Q: The target is polynucleotide kinase: MKKHKTIFCDIDGTIFKYRKFETYKTTDPEVTDMARERLIDWRNRGHMIILTTARPEDYRAHTIKELASNGIPYDRLIMGIERGPRYLINDMDPGKPGIRAFAFNLNRDEGMSKVIIKEED

The starting nanobody, numbered sequentially along its chain, is: QVQLQESGGGSVQAGGSLTLSCAASGYTDNIVYSGWFRQAPGKENEGVAAIIISKDKITYADSVKGRFTISRDNAKDTVYLRMNSLKPEDTAIYYCASLAFSPDRPFSLNYWGQGTQVTVSS

Structure prediction before any mutation:
């Protein structure tokens, strides 16, 4: 049986090319290389997409409209997180060895063409 | 609910042409993205061409630019991929994909076809 995964994915600089915050409501984002295609493929494989962003919570309606109009799929949207580094902390399965926390650090705006999620049972 | 059905696949010699069709049925009003993906044996799924309907924008993978054309017939809820100047490396199963956003939900519904085989021989 294929194990479905949870993917946490940043928005600005990762899915959308970086823009200064004060320009969000007056500009249209550009989607980075392969970002849309990766997210579509991952959700089609049954993975959950959780978008995370430092955008403040009162930008939620605008952010949802922006994501929808640009065809960005997701299951959850977590807003208002801190701008600094993000840590993912997880246990390991005591009955089976294996890594359960992964991280990818991308250059700003480079897109997601090199991000590969392995299909392990 | 949206169902996608691909057709038009087959075998062709290098340099030839094929047109794939993706017919959508069901509640298609909320579709914001329609596109084609392909998967060759042993390779990752590759986005080939897409229409971002809400932006009136078309995108192509670099490997197919100038050779492939995506179009949409709104009256028939059908998306086409016209493939010219086919190469052996275009051999793959081609899948139609769509995204829909419901007015009452902030997340997308994903739809994926069964796939149609395209084989390009030298």
């Amino acid at each position: 049986m294929k194990k479905h995964k949870t993917i946490f994915c940043d928005i600005d600089g990762t899915i959308f090319k970086y823009r200064k915050f004060e320009t969000y409501k007056t500009t249209d984002p550009e989607v980075t290389d392969m970002a849309r295609e990766r997210l579509i493929d991952w959700r089609n494989r049954g993975h959950m997409i959780i978008l995370t962003t430092a955008r403040p919570e009162d930008y939620r309606a605008h952010t949802i409209k922006e994501l929808a109009s640009n065809g960005i799929p997701y299951d959850r949207l977590i807003m208002g997180i801190e701008r600094g580094p993000r840590y993912l902390i997880n246990d390991m399965d005591p009955g089976k060895p294996g890594i359960r926390a992964f991280a990818f650090n991308l250059n700003r705006d480079e897109g997601m063409s090199k991000v590969i999620i392995k299909e392990e049972d | 609910q949206v169902q996608l059905q691909e057709s038009g696949g087959g075998s062709v010699q290098a340099g030839g042409s094929l047109t794939l069709s993706c017919a959508a049925s069901g509640y298609t009003d909320n579709i914001v993205y329609s596109g084609w993906f392909r998967q060759a044996p042993g390779k990752e799924n590759e986005g080939v061409a897409a229409i971002i309907i809400s932006k009136d924008k078309i995108t192509y993978a670099d490997s197919v630019k100038g050779r492939f054309t995506i179009s949409r017939d709104n009256a028939k809820d059908t998306v086409y991929l016209r493939m010219n100047s086919l190469k052996p490396e275009d051999t793959a199963i081609y899948y139609c994909a769509s995204l829909a956003f419901s007015p009452d939900r902030p997340f997308s519904l994903n739809y994926w076809g069964q796939g149609t085989q395209v084989t390009v021989s030298s």

A: The structures and the direction of each binding change are computed predictions, with no measurement to confirm them.

Q: What happens when the binder's Tyr33 goes to Asn and Phe101 to Leu?

A: The pair is predicted to destabilize the complex severely. In the starting design, Tyr33 in CDR1 rests against the target's Arg36 and Ile40, while Phe101 in CDR3 meets the target's Ala68. Removing both rings may leave these helical surfaces poorly covered, but the variant has no reliable placement, and neither swap can be blamed alone. The starting design remains the incumbent, the best so far.

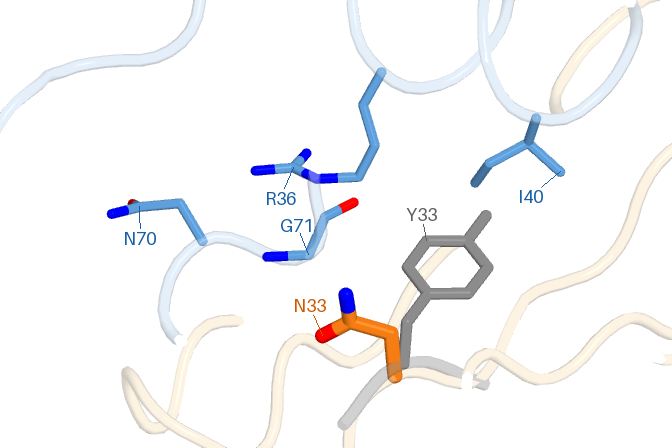
Tyr33 to Asn is overlaid on the earlier pose, with the old side chain gray, the new one orange, and target residues Arg36, Ile40, Asn70 and Gly71 blue. Dashes in these pictures mark polar contacts in a single prediction; the text goes by what most predictions agree on, which may be fewer bonds.

Q: What about Asn110 to Pro, in CDR3?

A: A large destabilization is predicted, so Asn stays. Asn110 lies against the target's Arg43 and hydrogen-bonds to it. Proline has no polar side chain and restricts the backbone, either of which could matter, though the modelled complex is too uncertain to show new contacts.

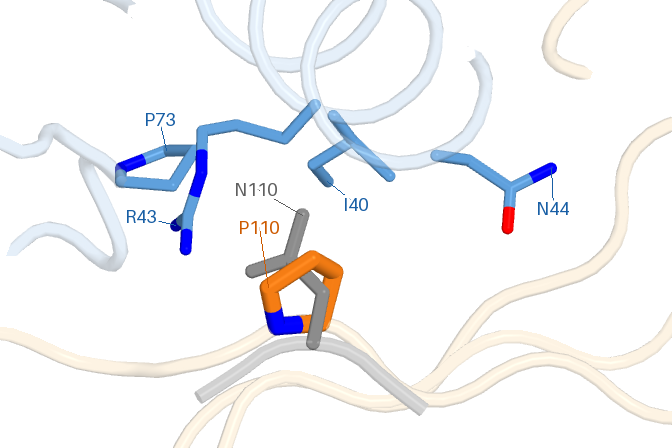
Asn110 to Pro is shown with target residues Ile40, Arg43, Asn44 and Pro73.

Q: How does the binder fare with Val32 to Trp and Asn110 to Asp together?

A: They are predicted to destabilize the complex strongly, and neither is kept. Val32 in CDR1 only grazes the target's Ala68 and Gly71, and tryptophan may be too bulky there. Aspartate looks like a natural partner for the target's Arg43, but it gives up the amide's hydrogen-bond donor. No dependable arrangement emerges, and the two effects cannot be separated.

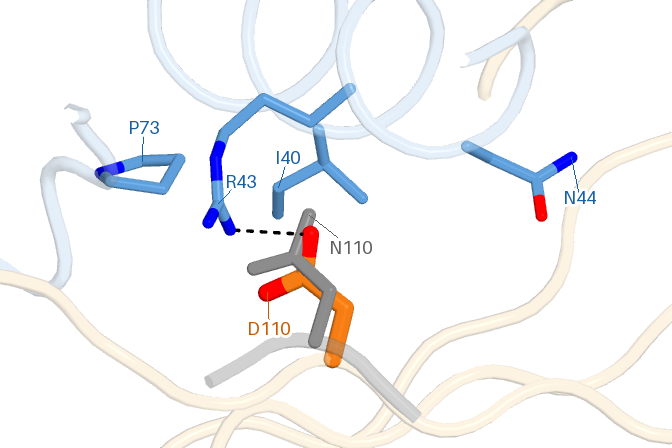
Asn110 to Asp appears beside target residues Ile40, Arg43, Asn44 and Pro73.

Q: And Tyr33 to Ser by itself?

A: This swap is predicted to destabilize the complex greatly and is dropped. Where the variant would sit is unclear, but serine is probably too short to cover the target's Arg36 and Ile40 as the ring does. Losing this tyrosine is costly even with the binder's Phe101 intact.

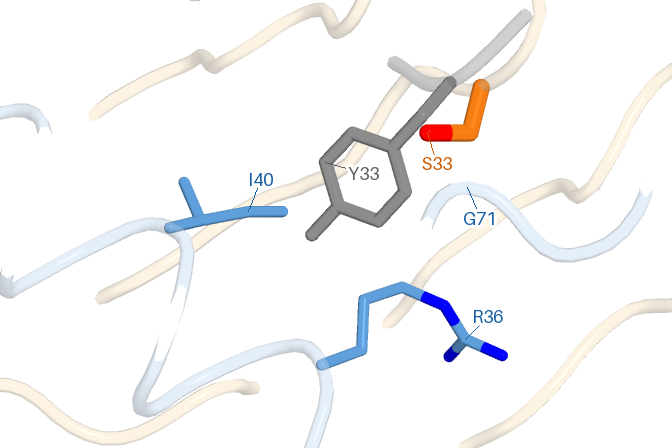
Tyr33 to Ser is drawn with target residues Arg36, Ile40 and Gly71.

Q: What does Asn110 to Gln do?

A: It is predicted to stabilize the complex, and this variant becomes the incumbent. Gln110 keeps the hydrogen bond to the target's Arg43. It now packs against the target's Ile40 instead of that arginine, and hydrogen-bonds to the Ile40 backbone. The extra methylene seems to give the same amide a more useful reach.

Elsewhere, the binder's Tyr33 and Trp112 gain hydrogen bonds to the target's Glu37 and Asn44, respectively. Binder Phe101 picks up target Gly71, while binder Phe107 loses contact with target Tyr74.

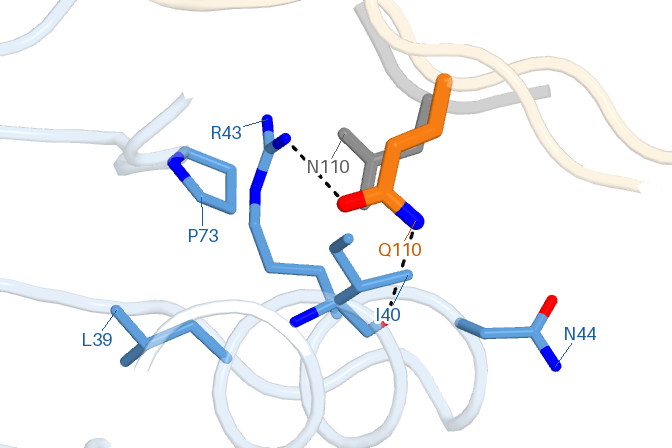
Asn110 to Gln is shown among target residues Leu39, Ile40, Arg43, Asn44 and Pro73.

Q: On that background, what comes of Tyr33 to Glu with Ser108 to Gly?

A: The prediction is a sharply destabilized complex, so the incumbent stands. Glutamate removes the ring and could put a negative charge near the target's Glu37, the tyrosine's hydrogen-bond partner. Ser108 in CDR3 hydrogen-bonds to the target's Arg43 and touches its Pro73, and glycine removes that side chain and may loosen the loop. Without a trustworthy structure, either explanation remains an inference.

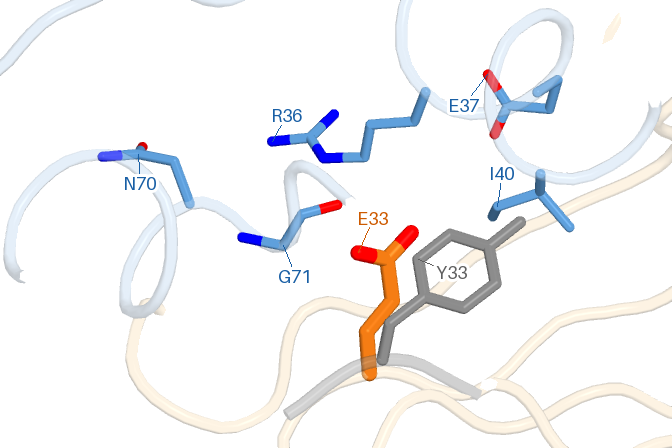
Tyr33 to Glu is overlaid on the earlier pose near target residues Arg36, Glu37, Ile40, Asn70 and Gly71.

Q: What if the binder's Gln110 goes to Met?

A: Methionine is predicted to destabilize the complex heavily, and Gln is retained. The variant's contacts cannot be assigned with confidence. Methionine has similar reach but lacks the amide that bonds to the target's Arg43 and Ile40 backbone, which suggests that length alone is insufficient.

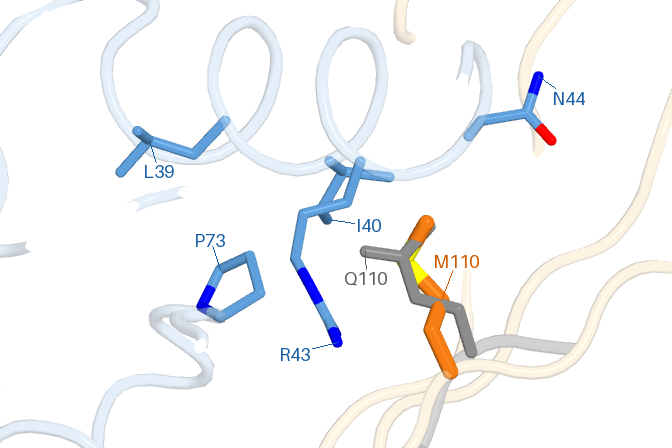
Gln110 to Met appears with target residues Leu39, Ile40, Arg43, Asn44 and Pro73.

Q: How about Leu99 to Ile plus Gln110 to Leu?

A: Together they are predicted to destabilize the complex severely, and both are discarded. Leu99 in CDR3 nestles against the target's Ile40, Gly71 and Pro73, and isoleucine moves the branch point closer to the backbone. Leucine at 110 cannot make glutamine's side-chain hydrogen bonds. Both changes could hurt, but there is no credible pose to distinguish them.

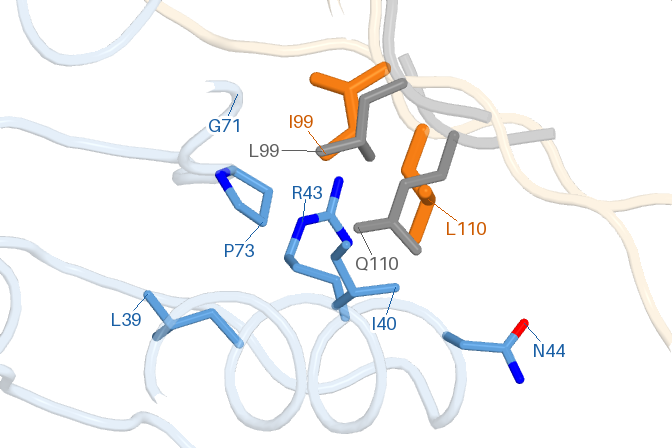
Gln110 to Leu and Leu99 to Ile are drawn with target residues including Ile40, Arg43, Gly71 and Pro73.

Q: What is the result of Tyr33 to Pro?

A: Strong destabilization is predicted, leaving the incumbent in place. Proline offers neither a broad face for the target's Arg36 and Ile40 nor a hydroxyl for its Glu37, and it may distort CDR1. As with the other variants lacking this tyrosine, the binder finds no well-defined position.

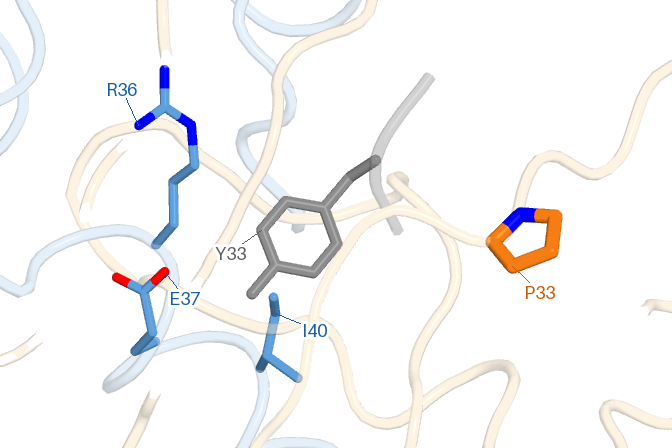
Tyr33 to Pro is overlaid on the earlier pose beside target residues Arg36, Glu37 and Ile40.

Q: And Leu99 to Ala?

A: It is predicted to destabilize the complex by a wide margin, so Leu stays. The new geometry is uncertain, but a methyl group probably cannot span the target's Ile40, Gly71 and Pro73, and would leave a gap over this nonpolar patch.

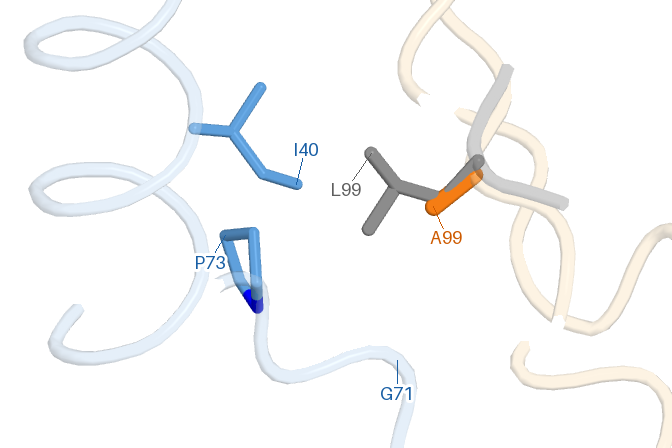
Leu99 to Ala is shown with target residues Ile40, Gly71 and Pro73.

Q: How does Val32 to Leu compare with the incumbent?

A: The complex is predicted to be destabilized, though less drastically, and the swap is not kept. Leucine packs against the target's Ala68, which valine only brushes, and binder Gln110 gains packing with target Arg43. However, binder Ser108 loses a hydrogen bond to Arg43 and its contact with target Pro73, and binder Lys55 comes away from target Ser69. The closer local fit seems to cost more elsewhere than it gains.

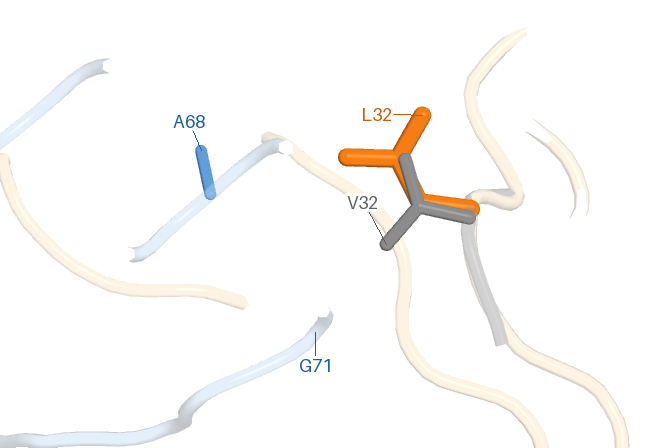
Val32 to Leu appears beside target residues Ala68 and Gly71.

Q: What about Val32 to Pro?

A: This is also predicted to destabilize the complex, so Val remains. Proline keeps a faint contact with the target's Ala68 and loses the one with Gly71. That small difference does not really explain the result, and an effect on the CDR1 backbone is only a possibility.

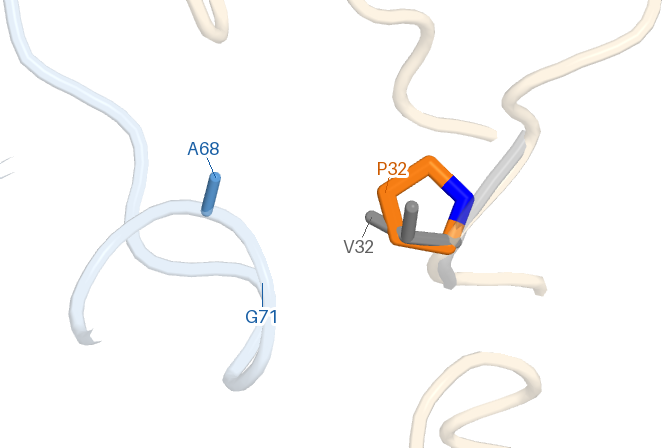
Val32 to Pro is drawn with target residues Ala68 and Gly71.

Q: What happens with Ser108 to Leu?

A: Leucine is predicted to stabilize the complex and joins Gln110 in the new incumbent. Position 108 gives up its hydrogen bonds to the target's Arg43 and its contact with Pro73, settling against the target's Ala68 and Gly71 instead. Binder Pro106 gains packing with target Ile64, as does binder Lys55 with target Asp28, while binder Phe101 loses Gly71. Covering nonpolar surface plausibly outweighs the lost bonds, perhaps because Gln110 still gives Arg43 a partner.

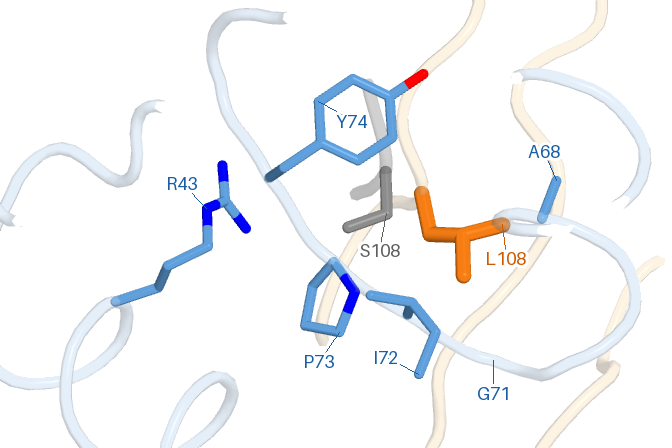
Ser108 to Leu is shown among target residues Arg43, Ala68, Gly71, Ile72, Pro73 and Tyr74.

Q: From there, what does Leu99 to Ile do alone?

A: It is predicted to destabilize the complex greatly and is rejected. Isoleucine still meets the target's Ile40 and Pro73 but no longer reaches Gly71. Binder Pro106 also loses target Ile64, although binder Leu108 gains target Ile72. These are modest shifts for so large a penalty. Since the two side chains are isomers, shape appears to matter here as well as hydrophobicity.

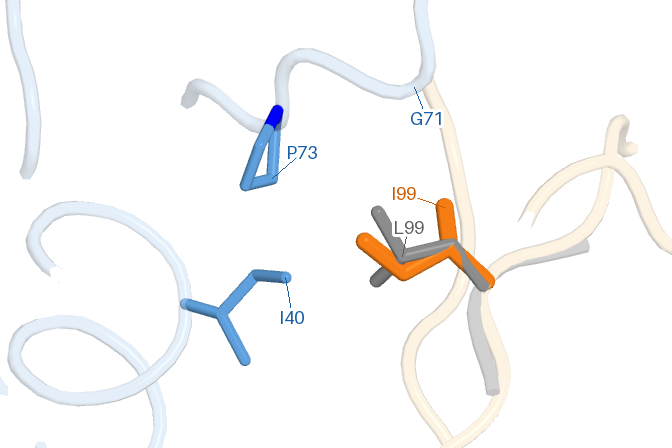
Leu99 to Ile appears with target residues Ile40, Gly71 and Pro73.

Q: And Ser54 to Thr combined with Phe107 to Leu?

A: The combination is predicted to stabilize the complex, and both swaps are carried forward. Thr54 in CDR2 keeps serine's hydrogen bond to the backbone of the target's Ser69. In CDR3, Phe107 is by now back against the target's Tyr74, and leucine keeps that contact. Binder Leu108 gains target Ile72, but that also happens with the unfavorable Leu99 to Ile. The contacts therefore do not clearly explain the gain, and neither swap can take sole credit.

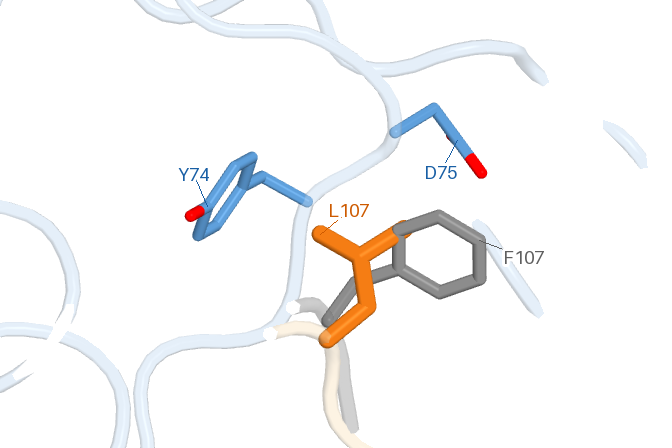
Phe107 to Leu is drawn beside target residues Tyr74 and Asp75.

Q: Which design is best overall?

A: It carries Ser54 to Thr, Phe107 to Leu, Ser108 to Leu and Asn110 to Gln. Together these are predicted to stabilize the complex greatly relative to the start, with a confidently modelled interface. Its sequence is: QVQLQESGGGSVQAGGSLTLSCAASGYTDNIVYSGWFRQAPGKENEGVAAIIITKDKITYADSVKGRFTISRDNAKDTVYLRMNSLKPEDTAIYYCASLAFSPDRPLLLQYWGQGTQVTVSS

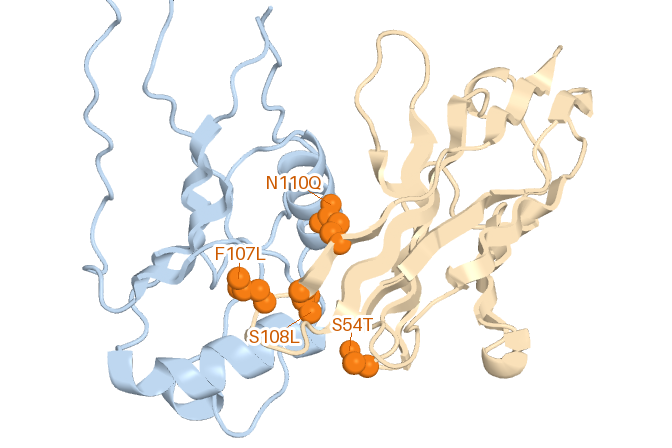
The whole final complex shows the target in pale blue and the binder in pale orange, with side chains that differ from the start as orange spheres.

Q: What does this target want from a binder?

A: The predictions favor close packing around the target's Ile40, with hydrogen bonds alongside. That means a tyrosine at binder position 33 to cover target Arg36 and Ile40 and bond to Glu37, and a leucine at 99 to span target Ile40, Gly71 and Pro73. At 110 they favor glutamine, whose amide reaches both the target's Arg43 and its Ile40 backbone. Leucine suits 108, against the target's Ala68, Gly71 and Ile72, while Thr54 and Leu107 are supported only as a pair.

The binder's Phe37 and Trp112 add aromatic packing, and its Glu44 and Lys55 form salt bridges with target Arg45 and Asp28, respectively, though no variant tests these positions.

The predictions argue against replacing the binder's Tyr33, shortening or rebranching Leu99, putting a nonpolar residue at 110, or exchanging Val32 for leucine or proline.